# Mutating a nanobody against an unannotated freshwater metagenome protein

The target is an unannotated protein from a freshwater metagenome, possibly just one domain of it: MAPVQVRGIPVAEAFEPYLLDLVKKFKKAGIRADIDTSDDRMQKKIRNAQLEKIPYMMIVGEDDQKAGTVSFRYRNGDQKNGINVDQAIEEILLAIKNRTQI

The starting nanobody, numbered sequentially along its chain: EVQLVESGGGLVQAGGSLGLSCSASGLTDDIYFMGWYRQAPGKQREFVARIFDIGGIFYADTVKGRFTISRDNAKNTVYLQMNSLKPEDTAVYYCSSQLFSGPQYWGQGTLVTVSS

Co-folded model of the target and the binder:
């Protein structure tokens, strides 16, 4: 079973289309990505991703959508916000290749 | 208002042990993680240990095997047991709490001094 590397978690339903577009870009780059579009509260979506040991939670809001950027919560609790999408893809691909946790 | 209150800091000899605690109050959401950071004079604040609501634990490499983080969910309290203390562990230790939907909150800090 190939584990998911990047999980999109919408803070509100309005951001699902942007997240779906991001997931497509990540998949095209060879990253295993999905999105949690369940009716669960954001708290539960984050807990489920943590229990599944997803290394990158992709969480975007209005600022990211306006700027065309992406934000992450990492499995270890670190966060990076407002990252250029192409740069984020490059960094994640490098981390996966090196099999390092971020 | 969210408040984090640290206690347990003090002066201890190298090789000794010291326990820190931190209580959170005024929370507006569930806690995603609580943790400890430290800042030595003239240095940047650095991560020490973090414990998630689901039980996951992470340590900085410099403290692995010597420090233990734990929590009491009923009291919204996190603990840091520090063993085999070294002079380089001297710092102000800050408690931090990250809520699921809120910002990261910080305590006022408690000074730990490890004398050689």
């Amino acid at each position: 079973m190939a584990p998911v590397q990047v999980r999109g978690i919408p803070v509100a339903e309005a951001f699902e289309p942007y997240l779906l577009d991001l997931v497509k870009k990540f998949k095209k780059a060879g990253i295993r990505a999905d999105i949690d579009t369940s009716d669960d509260r954001m708290q539960k979506k984050i807990r489920n991703a943590q229990l599944e040991k997803i290394p990158y939670m992709m969480i975007v809001g209005e600022d990211d959508q306006k700027a065309g950027t992406v934000s992450f919560r990492y499995r270890n609790g670190d966060q990076k916000n407002g990252i250029n999408v192409d740069q984020a893809i490059e960094e994640i691909l490098l981390a996966i290749k090196n099999r390092t946790q971020i | 208002e969210v408040q984090l209150v640290e206690s347990g800091g003090g002066l201890v000899q190298a090789g000794g042990s010291l326990g820190l605690s931190c209580s959170a109050s005024g929370l507006t959401d569930d806690i995603y993680f609580m943790g400890w950071y430290r800042q030595a004079p003239g240095k940047q604040r650095e991560f020490v240990a973090r414990i998630f609501d689901i039980g996951g634990i992470f340590y900085a490499d410099t403290v692995k095997g010597r420090f233990t983080i734990s929590r009491d969910n009923a009291k919204n309290t996190v603990y840091l047991q520090m063993n085999s203390l070294k002079p380089e562990d001297t710092a102000v230790y800050y408690c931090s709490s990250q809520l699921f939907s809120g910002p990261q909150y910080w305590g006022q800090g408690t000074l730990v001094t490890v004398s050689s």

Nothing here was measured; all structures and binding effects are computational predictions.

## D30R

The binder's D30, in CDR1, had no contacts to assign, because the starting design had no reliable pose. The D30R variant was dropped, predicted to bind the target worse. It had no reliable pose either, so the cost of reversing the charge went unexplained.

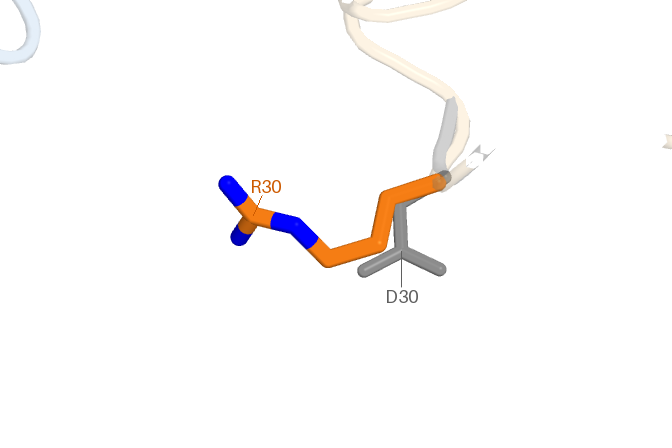
D30R with the old binder overlaid on the new pose, old side chain gray and new orange; target residues would be blue, but none is close enough to draw. Throughout, dashed lines are the polar contacts of just the one model drawn; a bond that most other predictions lack is treated as absent in the text.

## F33S + F58H

The binder's F33 in CDR1 and F58 in CDR2, both still without known partners, became smaller and more polar. Predicted affinity sank below that of the starting design. The pose remained uncertain, and neither mutation could be blamed separately.

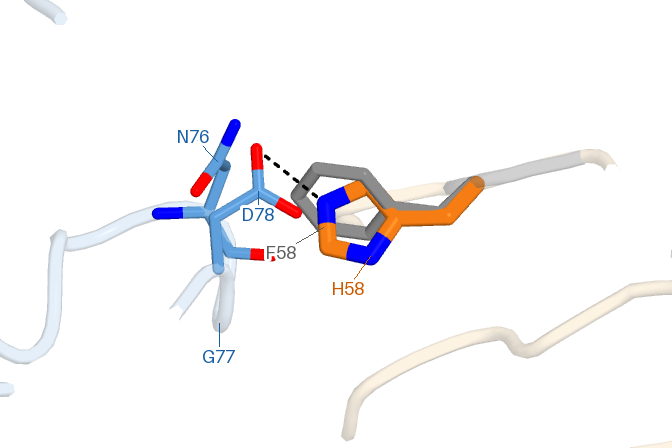
F58H near target N76, G77 and D78, with the old binder overlaid on the new pose.

## F100I

The binder's F100 in CDR3, also without defined contacts, traded its ring for a branched aliphatic chain. The predicted effect was favorable, and F100I became the running best.

A credible pose emerged, with I100 resting against the target's helical Q43, I46 and R47 and its backbone hydrogen-bonding to R73 on a target strand. A compact hydrophobic side chain probably fitted this spot better than a broad ring.

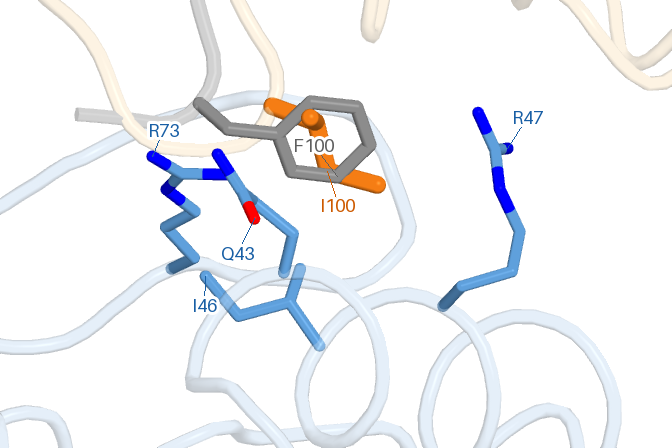
F100I with target Q43, I46, R47 and R73.

## D30L + I54M

The binder's D30 had no consistent partner, while its I54 in CDR2 lay against the target's helical Q50 and L51. In prediction, this mutant fell far short of the running best and lost its reliable pose. Removing a charge or substituting a more flexible chain against the helix could each have contributed.

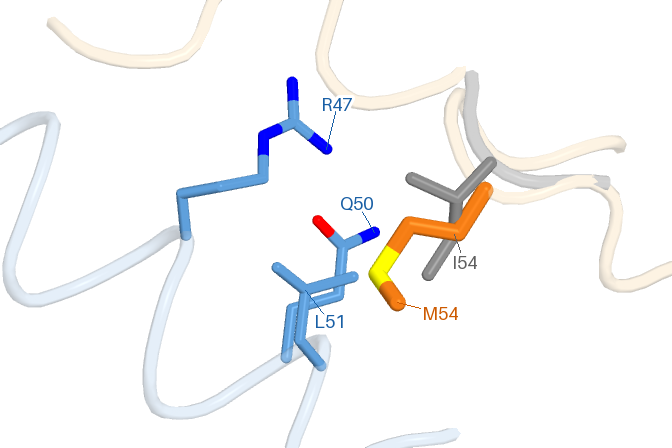
I54M overlaid on the earlier pose, with target R47, Q50 and L51.

## S101K

The binder's S101 in CDR3 touched target Q43. With S101K in place, predicted binding fell. The model could no longer place the binder with confidence, so no contacts explained why the long, positive side chain fared worse in this setting.

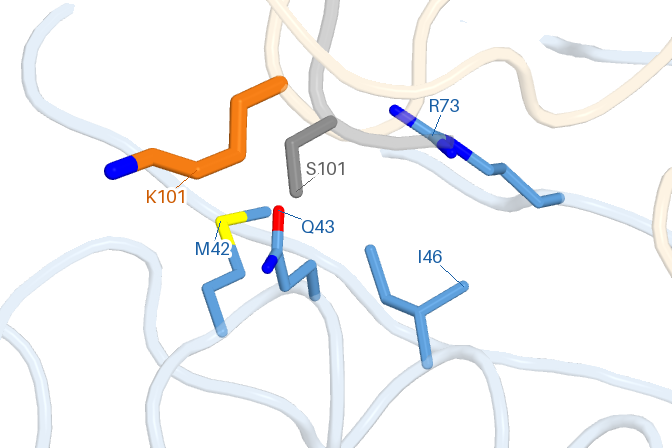
S101K with target M42, Q43, I46 and R73.

## Y32W

The binder's Y32 in CDR1 leaned on target Q50 and R73. Y32W brought no predicted gain or loss, and the running best stayed as it was. The larger ring kept both partners and reached target G77 and Q79 too. There was apparently room for it, but extra contact alone was not enough.

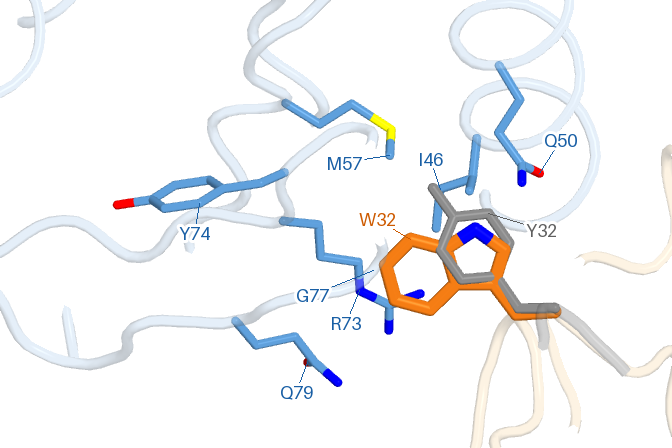
Y32W with target I46, Q50, M57, R73, Y74, G77 and Q79.

## I54W

Here the binder's I54, next to target Q50 and L51, became a bulky aromatic. Predicted affinity dropped below the running best. With no dependable pose, it was unclear whether the ring itself or its surroundings were responsible.

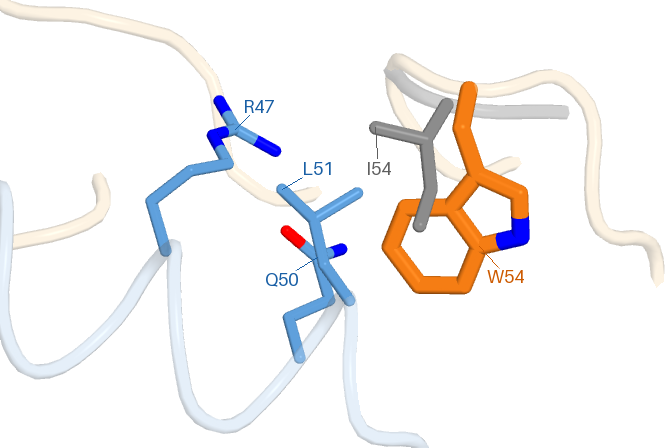
I54W overlaid on the earlier pose, with target R47, Q50 and L51.

## Y32L + R50K

The binder's Y32 touched target Q50 and R73. The binder's R50, in CDR2, hydrogen-bonded to the backbone of target N76, lay against G77 and formed a salt bridge with D78. The predicted effect of the pair was strongly unfavorable, and the pose became uncertain.

Leucine lacks a flat ring, and lysine keeps arginine's charge but not its broad hydrogen-bonding group. Either loss might have mattered.

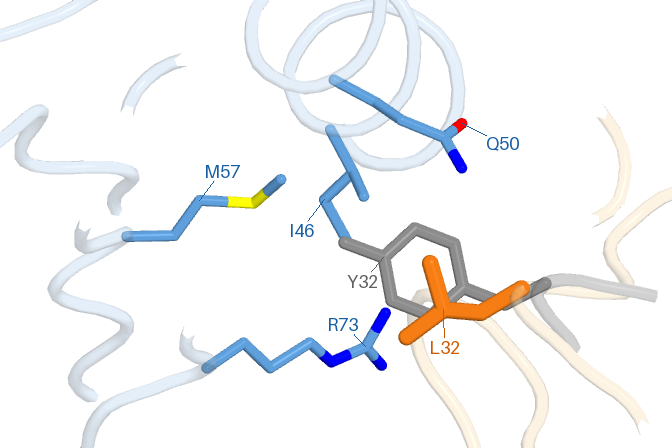
Y32L overlaid on the earlier pose, with target I46, Q50, M57 and R73.

## R50S

This mutant changed only the binder's R50, the partner of target N76, G77 and D78. Its predicted binding badly underperformed the running best, with no reliable pose. Serine is short and neutral, so it probably could not replace either the salt bridge or the backbone hydrogen bond.

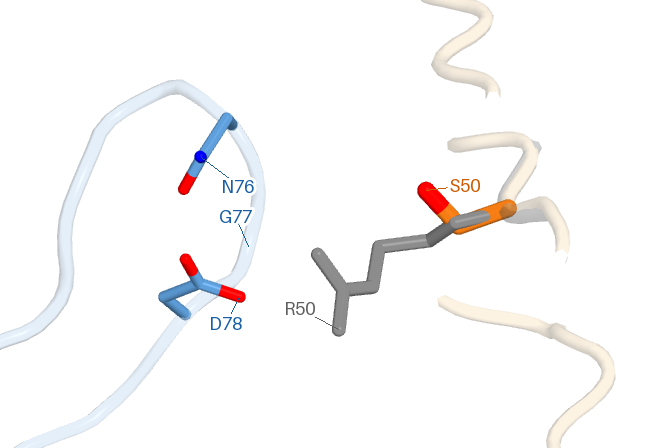
R50S overlaid on the earlier pose, with target N76, G77 and D78.

## Y32W + S101K

Two earlier mutations came together, at the binder's Y32 (touching target Q50 and R73) and S101 (touching target Q43). With both in place, predicted binding rose, and this became the running best, retaining F100I.

W32 covered target I46, Q50, R73, G77 and Q79 and hydrogen-bonded to Q50, while K101 lay against target M42. The binder's D30, F52 and F58 also picked up target Q43, Q50 and R75, respectively. Neither mutation had helped alone, so together they may have seated the loops slightly differently.

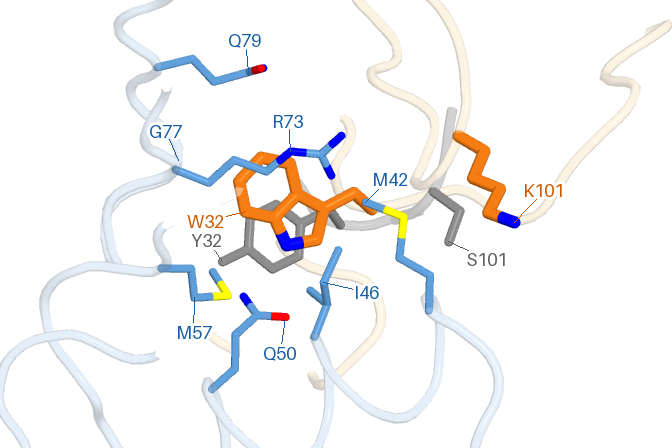
Y32W and S101K with target M42, I46, Q50, M57, R73, G77 and Q79.

## D53N

The binder's D53 in CDR2 formed a salt bridge with target R47. D53N was discarded, predicted to bind far worse and lacking a trustworthy pose. Asparagine is about the same size but neutral, which suggests that the negative charge was what counted.

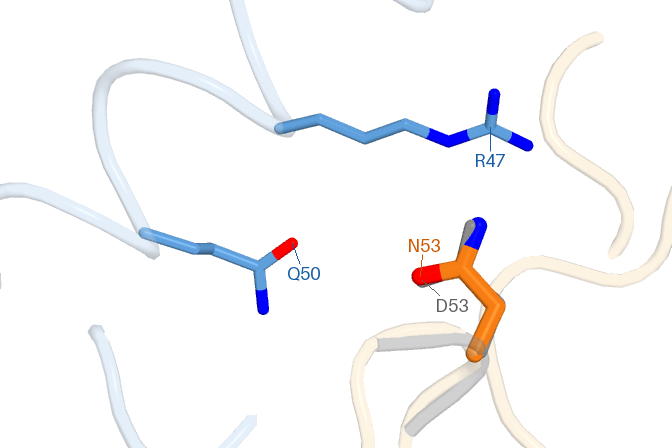
D53N overlaid on the earlier pose, with target R47 and Q50.

## F33L

The binder's F33 rested on target G77. The F33L variant's predicted affinity sank far below the running best, and its pose was uncertain. Glycine leaves the backbone exposed, and a flat ring probably covered it better than a branched chain could.

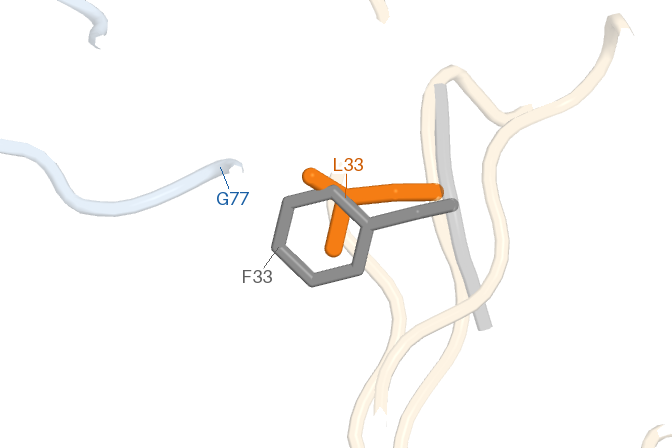
F33L with target G77.

## I54W + F58L

The binder's I54 now touched target R47 and Q50, and its F58 touched target R75 and N76. The predicted effect was strongly favorable, and both mutations joined the running best.

W54 spread across target R47, Q50 and L51 and hydrogen-bonded to Q50, something isoleucine's side chain cannot do. L58 kept only target N76. Target Q43 gained hydrogen bonds with the binder's D53 and I31 backbone.

I54W had hurt earlier, so its fit may have depended on the smaller L58, on W32 and K101, or on all three. F58L was never tried alone, leaving the credit undivided.

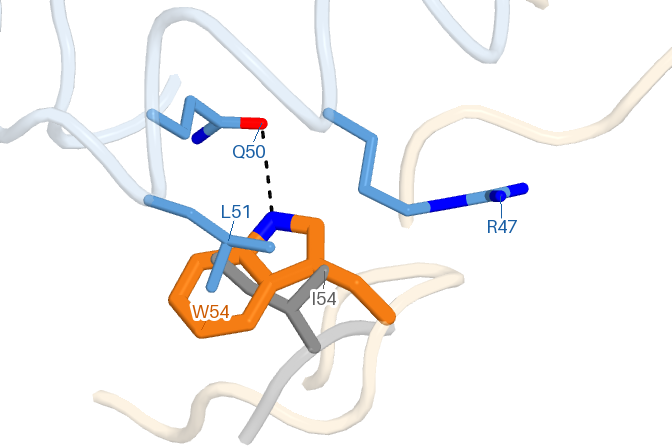
I54W with target R47, Q50 and L51.

## L99Y

The binder's L99 in CDR3 only grazed target R73. L99Y underperformed the running best in predicted binding.

Y99 found no lasting partner. The binder's W32 lost target Q79, its K101 lost a hydrogen bond to the target's V11 backbone, and the salt bridge with target R41 moved from binder D30 to D29. The larger side chain may have unsettled neighboring loops without adding anything itself.

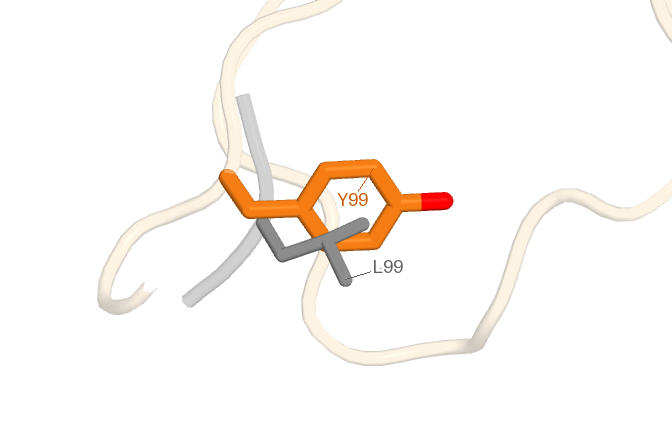
L99Y, with no target residue close enough to draw.

## D29N + R50Y

The binder's D29 in CDR1 brushed target R41, while its R50 still held target N76, G77 and D78. With both replaced, predicted binding fell steeply and no reliable pose remained. Given R50S, the lost arginine was the likelier cause, since tyrosine cannot form a salt bridge, though D29N was not isolated.

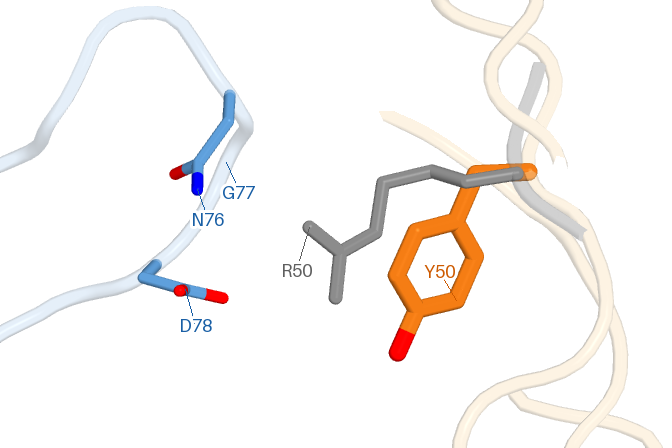
R50Y overlaid on the earlier pose, with target N76, G77 and D78.

## D53S + I100Y

The binder's D53 engaged target Q43 and R47. Its I100 nestled against target M42, Q43 and I46, with a backbone hydrogen bond to R73. This mutant was rejected, predicted to bind far worse and without a dependable pose.

Both mutations echoed earlier lessons: one removed the charge at 53, and the other returned a ring to 100. Their shares could not be separated.

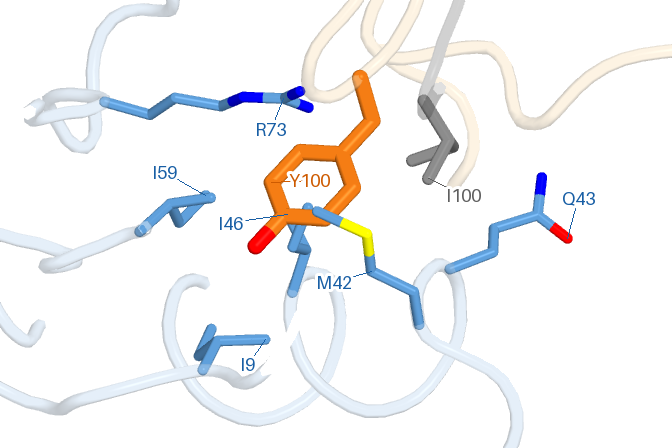
I100Y overlaid on the earlier pose, with target I9, M42, Q43, I46, I59 and R73.

## F33H

The binder's F33, on target G77, became a smaller, polar ring. Predicted affinity sank below the running best.

H33 stayed on target G77 and added a hydrogen bond to its backbone, but the binder's W32 lost target Q79. Keeping a ring may explain why histidine cost less than leucine had, although the new bond apparently did not make up for phenylalanine's hydrophobic face.

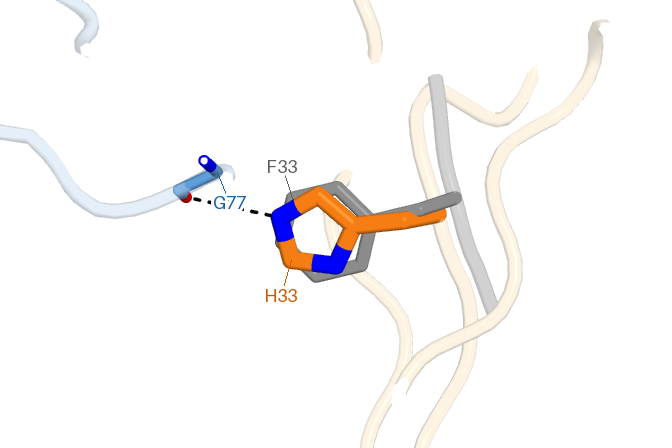
F33H with target G77.

## What this target wants

The best design carried Y32W + I54W + F58L + F100I + S101K, with a confidently modelled interface and far better predicted binding than the start: EVQLVESGGGLVQAGGSLGLSCSASGLTDDIWFMGWYRQAPGKQREFVARIFDWGGILYADTVKGRFTISRDNAKNTVYLQMNSLKPEDTAVYYCSSQLIKGPQYWGQGTLVTVSS

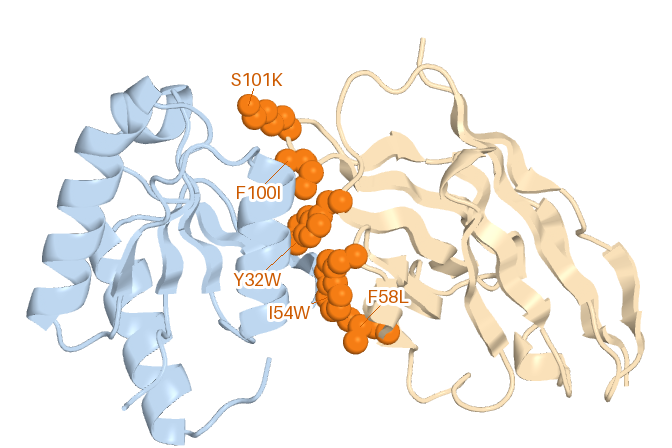
The final complex, target pale blue and binder pale orange, with side chains that differ from the start as orange spheres.

The predictions favor two charged anchors on the binder: arginine at 50 for target N76, G77 and D78, and aspartate at 53 for target R47 and Q43. They also favor phenylalanine at 33 over target G77, and compact isoleucine at 100 against target M42, Q43 and I46.

Binder tryptophans at 32 and 54 both cover and hydrogen-bond to target Q50, but were favored only in combination: W32 with K101, which reaches target V11 and M42, and W54 with L58 added on top of that pair.

The predictions argue against replacing either anchor, swapping out the binder's F33, or putting an aromatic ring at its positions 99 or 100. They also caution against judging a mutation by its added contacts, or by its result in a single background.